# Designing a nanobody against a Cellulomonas DUF4254 protein

The target is a DUF4254 domain-containing protein from Cellulomonas.

Target sequence: MPILWCAHTDADQRGLLEALADWVSWLKDRYRLDHRVVPECWAQHSELVEELSALHLAWQVAYASTSPADAALTWHERFAMARIRFGDWVARTGCRPDAHRPPL

Starting nanobody (numbered sequentially, not by an antibody scheme): EVQLVESGGGLVQPGGSLRLSCAASGRTSRISEMGWFRQAPGQEREFVALILVGYDITDYSDSAKGRFTISRDNAKNTVYLQMNSLKPEDTGVYFCAATTYRDEGYAYWGQGTQVTVSS

All structures here are computed rather than measured, so every effect on binding is a prediction.

## Arg30→Ser and Tyr101→His

Q: How does the starting nanobody respond to Arg30→Ser in CDR1 and Tyr101→His in CDR3?

A: Predicted binding is improved, and this variant becomes the current lead. His101 keeps tyrosine's packing against target Asp22, Trp23, Trp26 and Trp59, but replaces hydrogen bonds to the target backbone with one to the Asp22 side chain. Residue 30 only grazes Asp22 in either form. Binder Arg27 and Arg102 gain salt bridges to that aspartate, which may outweigh binder Tyr55 trading target His56 and Gln60 for Met1.

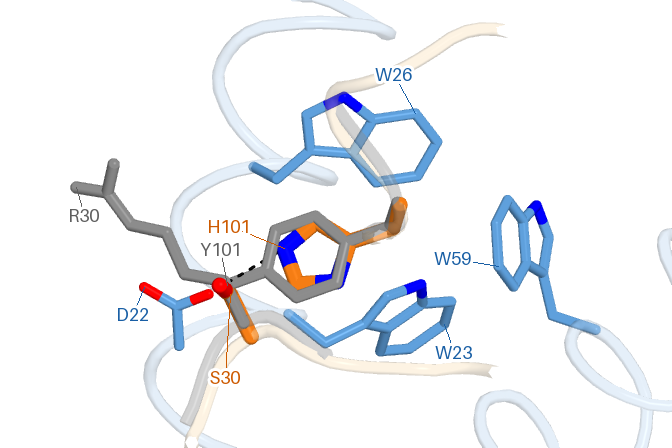
Tyr101→His and Arg30→Ser near target Asp22, Trp23, Trp26 and Trp59, with old side chains gray, new ones orange and target residues blue. Here and below, any dashes link polar atoms that lie close in one sampled model; only those that persist from model to model count as bonds in the text.

## His101→Ile and Arg102→Tyr

Q: What happens with His101→Ile and Arg102→Tyr, side by side in CDR3?

A: Predicted binding is essentially unchanged, so the lead stays. Ile101 keeps the packing and adds a backbone hydrogen bond to target Trp26, on which Tyr102 rests as arginine did. Both positions lose their polar links to target Asp22, as does binder Arg27. Nonpolar contact may make up the difference.

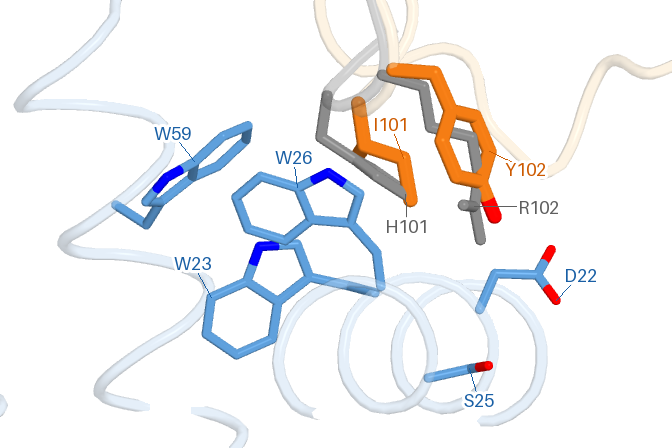
His101→Ile and Arg102→Tyr near target Asp22, Trp23, Trp26 and Trp59.

## Ser32→Tyr and Arg102→His

Q: What comes of pairing Ser32→Tyr in CDR1 with Arg102→His in CDR3?

A: The variant is predicted to bind worse and is dropped. In the lead, the Ser32 backbone hydrogen-bonds to target Gln60, while Arg102 engages target Asp22 and Trp26. The variant has no reliably modeled binding position, so its contacts cannot explain the result.

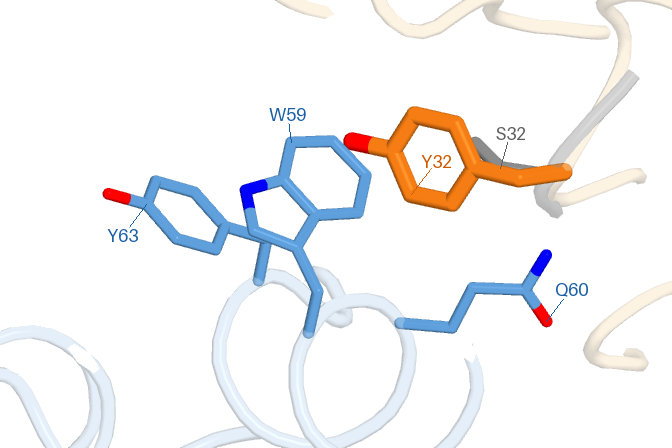
Ser32→Tyr near target Trp59, Gln60 and Tyr63.

## Ser29→Thr and Thr99→Lys

Q: How do Ser29→Thr in CDR1 and Thr99→Lys in CDR3 affect the lead?

A: The predicted effect is positive, and both are carried forward. Thr99 had no consistent contact, whereas the longer lysine hydrogen-bonds to target Ser65 and the Tyr63 backbone, a plausible source of the gain. Thr29, like serine, only brushes target Glu18, Ala19 and Asp22. Binder Tyr55 leaves target Met1 and regains His56 and Gln60, while binder Arg27 loses its salt bridge.

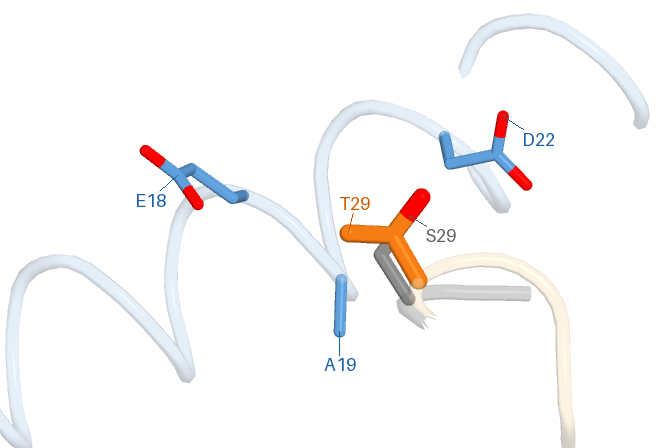
Ser29→Thr near target Glu18, Ala19 and Asp22.

## Ser30→Ala and Ser32→Ile

Q: What if CDR1 takes two nonpolar residues, through Ser30→Ala and Ser32→Ile?

A: Predicted binding is sharply reduced, and the lead is retained. Ser30 lay lightly against target Asp22, and Ser32 against target Trp59 and Gln60. No dependable arrangement of the complex emerges without them. A branched isoleucine might crowd position 32, but that is a guess.

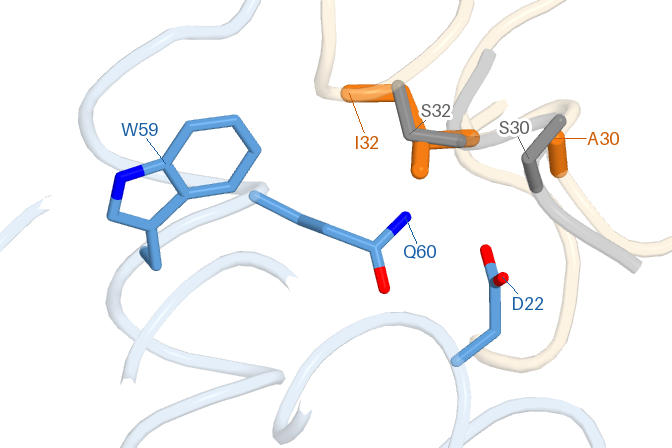
Ser32→Ile and Ser30→Ala near target Asp22, Trp59 and Gln60.

## Leu50→Glu and Asp59→Thr

Q: What is the effect of Leu50→Glu and Asp59→Thr in CDR2?

A: The pair is predicted to be strongly deleterious and is discarded. Both positions still pack against Thr66 in a target loop, and the hydrogen bond to it simply passes from residue 59 to residue 50. So modest a change does not explain the loss, though partly burying a charge in place of leucine could be costly.

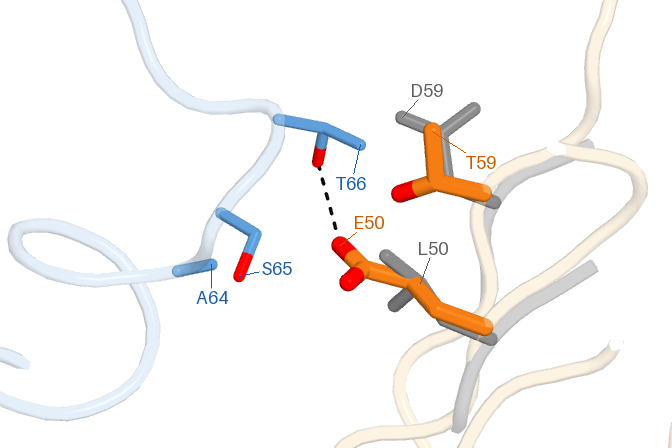
Leu50→Glu and Asp59→Thr near target Ala64, Ser65 and Thr66.

## Val53→Ser and His101→Met

Q: How does a variant with Val53→Ser in CDR2 and His101→Met in CDR3 fare?

A: It is predicted to bind worse, so neither mutation is kept. Ser53 preserves the backbone hydrogen bond to target Gln60. Met101 packs like histidine but cannot replace its hydrogen bond to target Asp22. Binder Arg102 also loses its salt bridge, and binder Tyr55 its bond to target His56. These polar losses may add up.

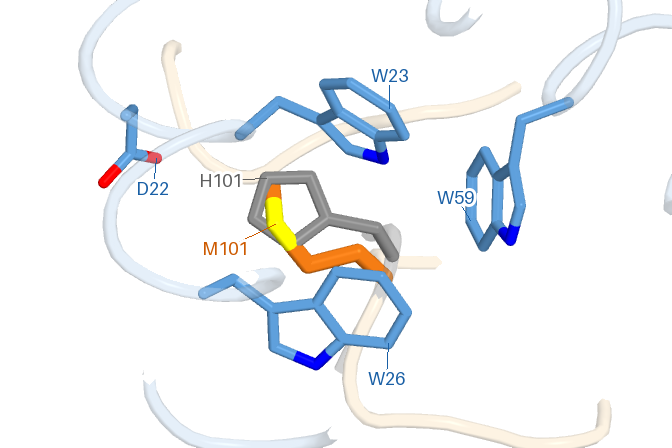
His101→Met near target Asp22, Trp23, Trp26 and Trp59.

## Ser30→Gln and Arg102→Glu

Q: What follows from Ser30→Gln in CDR1 and the charge reversal Arg102→Glu in CDR3?

A: The predicted effect is negative, and the lead stands. Glu102 still packs on target Trp26, but the salt bridge to target Asp22 is gone, and the like charges probably repel. Binder His101 loses its hydrogen bond to Asp22, although binder Thr29 gains one. Gln30 remains as peripheral as serine.

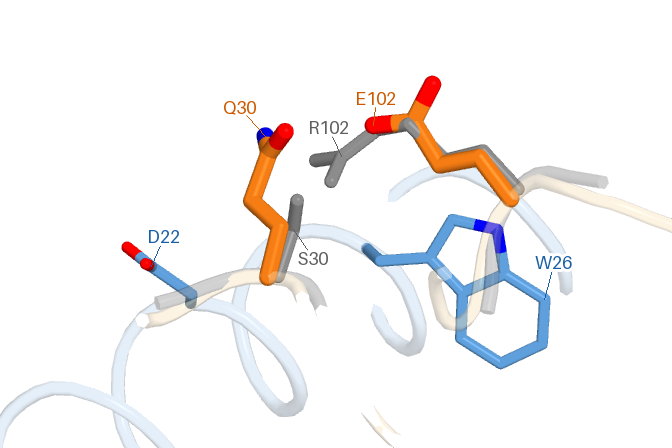
Arg102→Glu and Ser30→Gln near target Asp22 and Trp26.

## Val53→Ile and His101→Ser

Q: What about Val53→Ile in CDR2 together with His101→Ser in CDR3?

A: Predicted binding is reduced, and the variant is set aside. Ile53 keeps the backbone bond to target Gln60. Ser101 reaches only target Trp59, giving up Asp22, Trp23 and Trp26, which suggests it is too small for this aromatic patch. Binder Tyr55 also loosens its hold on target His56 and Gln60.

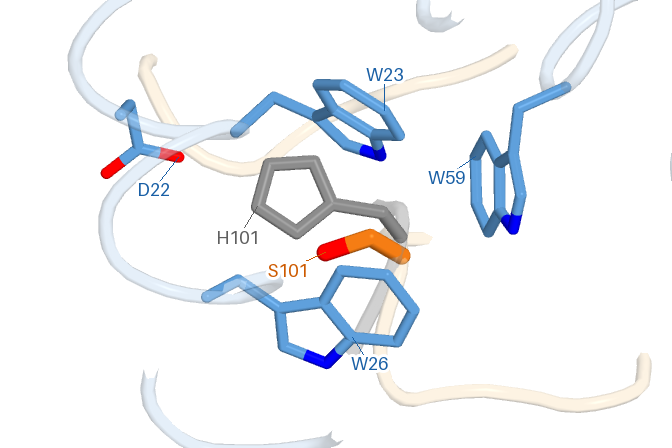
His101→Ser near target Asp22, Trp23, Trp26 and Trp59.

## Ile57→Val and Arg102→Ser

Q: What do two smaller side chains do, with Ile57→Val in CDR2 and Arg102→Ser in CDR3?

A: This combination is predicted to be deleterious and is not kept. Binder residue 57 merely skims the target either way. Ser102 hydrogen-bonds to target Trp26 but gives up arginine's packing there and its salt bridge to target Asp22, the likelier cost. Binder His101 also stops packing on Asp22.

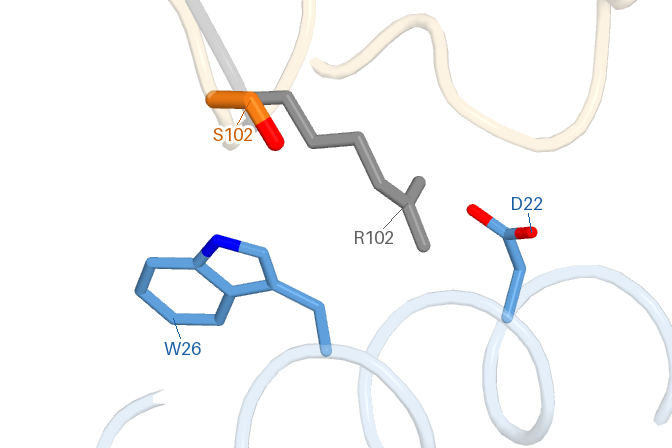
Arg102→Ser near target Asp22 and Trp26.

## Gly54→Val and Arg102→Tyr

Q: What happens when Gly54→Val in CDR2 accompanies Arg102→Tyr in CDR3?

A: The variant is predicted to bind better and becomes the current lead. Valine packs against Leu16 on a target helix, a nonpolar residue that glycine hardly reached. Tyr102 keeps contact with target Trp26 but forfeits the Asp22 salt bridge. Binder Arg27 now supplies that bridge, while binder Thr29 hydrogen-bonds to Asp22 and packs on target Glu18. Tyr102 was earlier part of a neutral pair, so Val54 may be the larger contributor, though neither is tested alone.

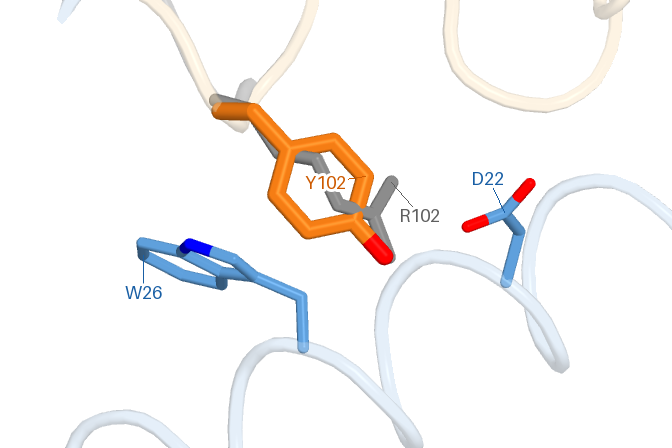
Arg102→Tyr near target Asp22 and Trp26.

## Val53→Gly, Ile57→Val and Glu104→Pro

Q: How do Val53→Gly and Ile57→Val in CDR2 combine with Glu104→Pro in CDR3?

A: Predicted binding is improved, and all three join the lead. Gly53 restores a backbone hydrogen bond to target Gln60 that had lapsed in the previous lead. Val57 stays marginal, and residue 104 has no lasting contact before or after. Binder Thr29 and Val54 gain packing on target Ala19, and binder Tyr102 hydrogen-bonds to target Asp22, while binder Leu52 leaves target Ala64. Glycine and proline may help the loops settle differently.

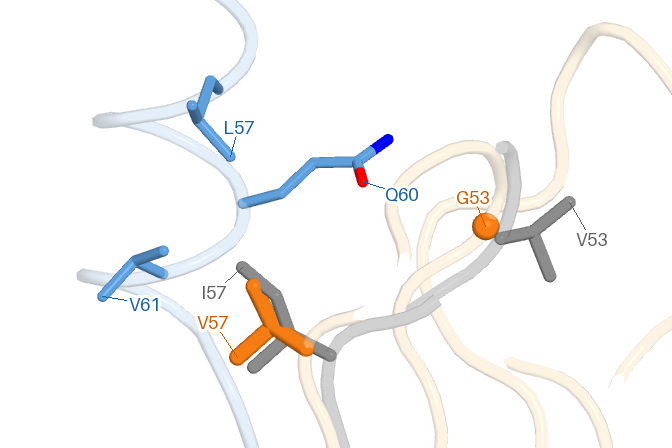
Ile57→Val and Val53→Gly near target Leu57, Gln60 and Val61.

## Ser32→His and Lys99→Ala

Q: What results from Ser32→His in CDR1 and Lys99→Ala in CDR3?

A: The predicted effect is negative, leaving the lead in place. His32 adds target Trp59 to serine's packing on Gln60, but binder Gly53 loses its bond to Gln60. Ala99 cannot make lysine's hydrogen bond to the target Tyr63 backbone. The lost bonds plausibly outweigh the extra packing.

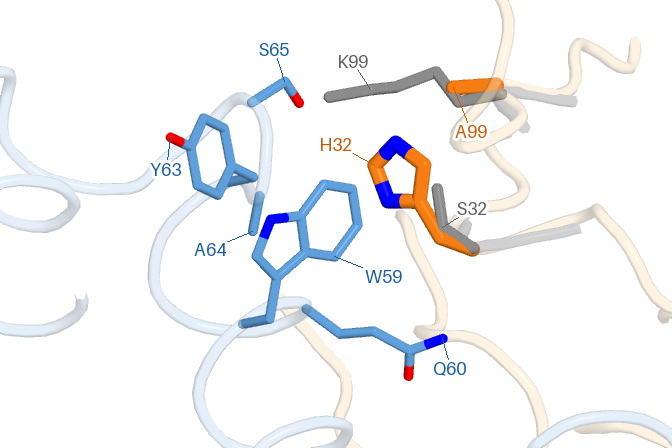
Ser32→His and Lys99→Ala near target Trp59, Gln60, Tyr63, Ala64 and Ser65.

## Ile31→Thr and Tyr106→Asp

Q: How does the lead respond to Ile31→Thr in CDR1 and Tyr106→Asp in CDR3?

A: Predicted binding is reduced, so both are dropped. Residue 31 stays at the fringe of target Gln60, and residue 106 loses only a faint touch on target Ser65. The effect may be indirect, through loop shape: binder Gly53 and His101 lose their hydrogen bonds to target Gln60 and Asp22, and binder Thr29 leaves target Ala19, despite new packing by binder Tyr55 and Pro104.

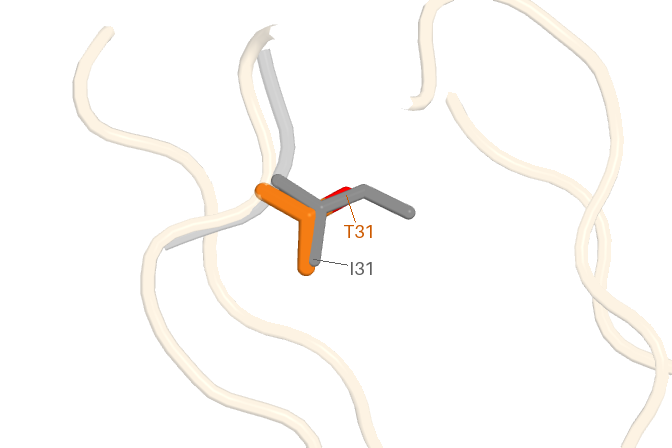
Ile31→Thr, with no target residue close enough to be drawn.

## Tyr55→Gln and His101→Tyr

Q: What is the effect of Tyr55→Gln in CDR2 with His101→Tyr in CDR3?

A: The variant is predicted to bind worse and is not adopted. Tyr101 keeps histidine's contacts and adds hydrogen bonds to the target backbone. Gln55 bonds to target Gln60 and the Leu57 backbone, but packs only on Leu57, whereas tyrosine also covered Ile3, His56 and Gln60. Binder Val54 shifts from target Leu16 toward His56 and Gln60. New hydrogen bonds apparently do not repay the lost packing.

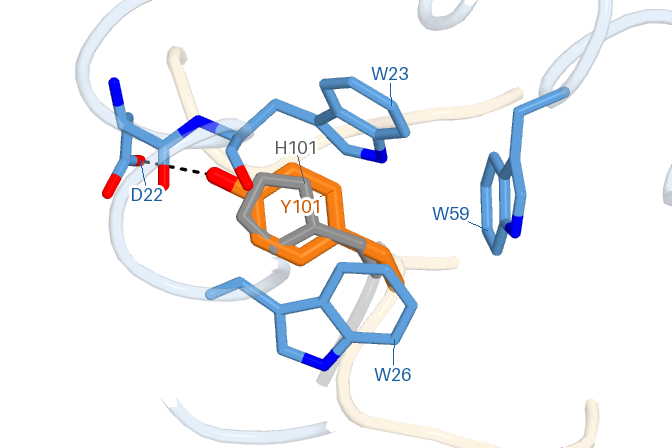
His101→Tyr near target Asp22, Trp23, Trp26 and Trp59.

## Asp59→Gln and Tyr102→Phe

Q: What do Asp59→Gln in CDR2 and Tyr102→Phe in CDR3 bring?

A: They are predicted to be deleterious together, and the lead holds. Gln59 keeps aspartate's contacts with target Thr66, although binder Leu50 loses its packing there. Phe102 still lies on target Trp26 but lacks the hydroxyl that bonded to target Asp22. Either loss could matter.

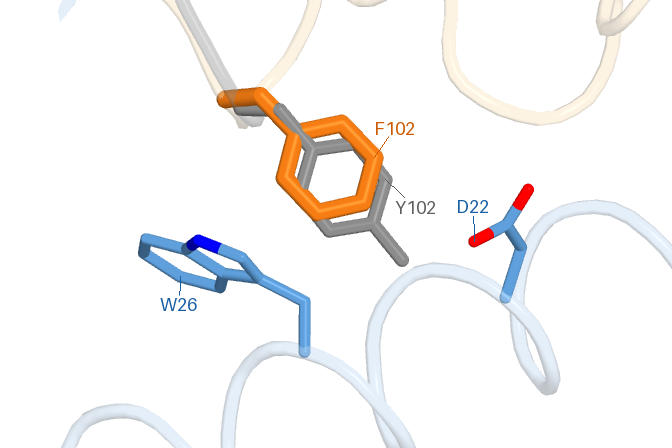
Tyr102→Phe near target Asp22 and Trp26.

## Val54→Gly and Tyr102→Ser

Q: How does the design fare with Val54→Gly in CDR2 and Tyr102→Ser in CDR3?

A: It is predicted to bind far worse, and the lead is unchanged. Gly54 gives up packing on target Leu16 and Ala19, while Ser102 loses target Asp22 and scarcely reaches Trp26. Binder His101 and Thr29 shed contacts too. Removing bulk at both sites probably leaves this helical surface poorly covered.

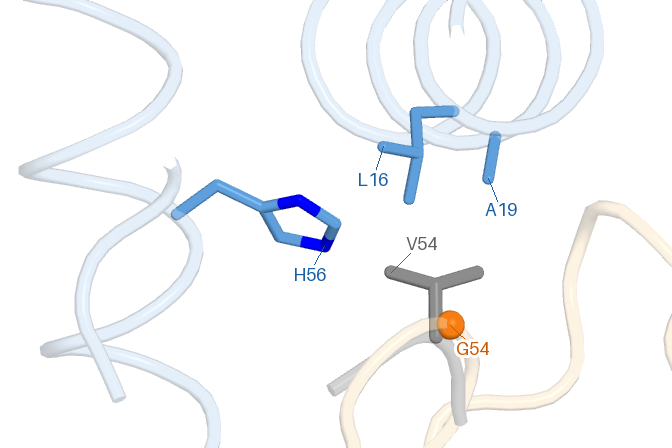
Val54→Gly near target Leu16, Ala19 and His56.

## What this target wants from a binder

The best design is the lead completed by Val53→Gly, Ile57→Val and Glu104→Pro. It is predicted to bind far better than the starting nanobody, with a confidently modeled interface.

Final sequence: EVQLVESGGGLVQPGGSLRLSCAASGRTTSISEMGWFRQAPGQEREFVALILGVYDVTDYSDSAKGRFTISRDNAKNTVYLQMNSLKPEDTGVYFCAAKTHYDPGYAYWGQGTQVTVSS

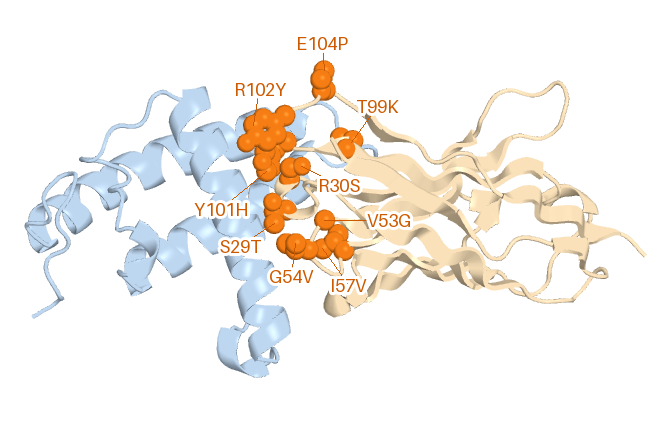
The final complex, with the target pale blue, the binder pale orange and side chains that differ from the start as orange spheres.

The predictions favor surrounding target Asp22 with hydrogen-bonding or positive partners, here binder Arg27, Thr29, His101 and Tyr102. Binder positions 101 and 102 also seem to need enough bulk to cover the target's tryptophans: histidine at 101 spans Trp23, Trp26 and Trp59, and tyrosine at 102 lies on Trp26.

In CDR2, they favor a nonpolar Val54 against target Leu16 and Ala19, an aromatic Tyr55 across target Ile3, His56, Leu57 and Gln60, and a Gly53 backbone that reaches Gln60. Along the target's Tyr63 to Thr66 stretch, the favored binder offers a long Lys99 to the Tyr63 backbone, Glu33 to Ser65, and Phe47, Leu50 and Asp59 to Thr66.

The predictions disfavor variants with anything larger than serine at binder position 32, serine at 101 or 102, or glutamate at 50 or 102. Because mutations always came in groups, each of these single-position preferences is an inference.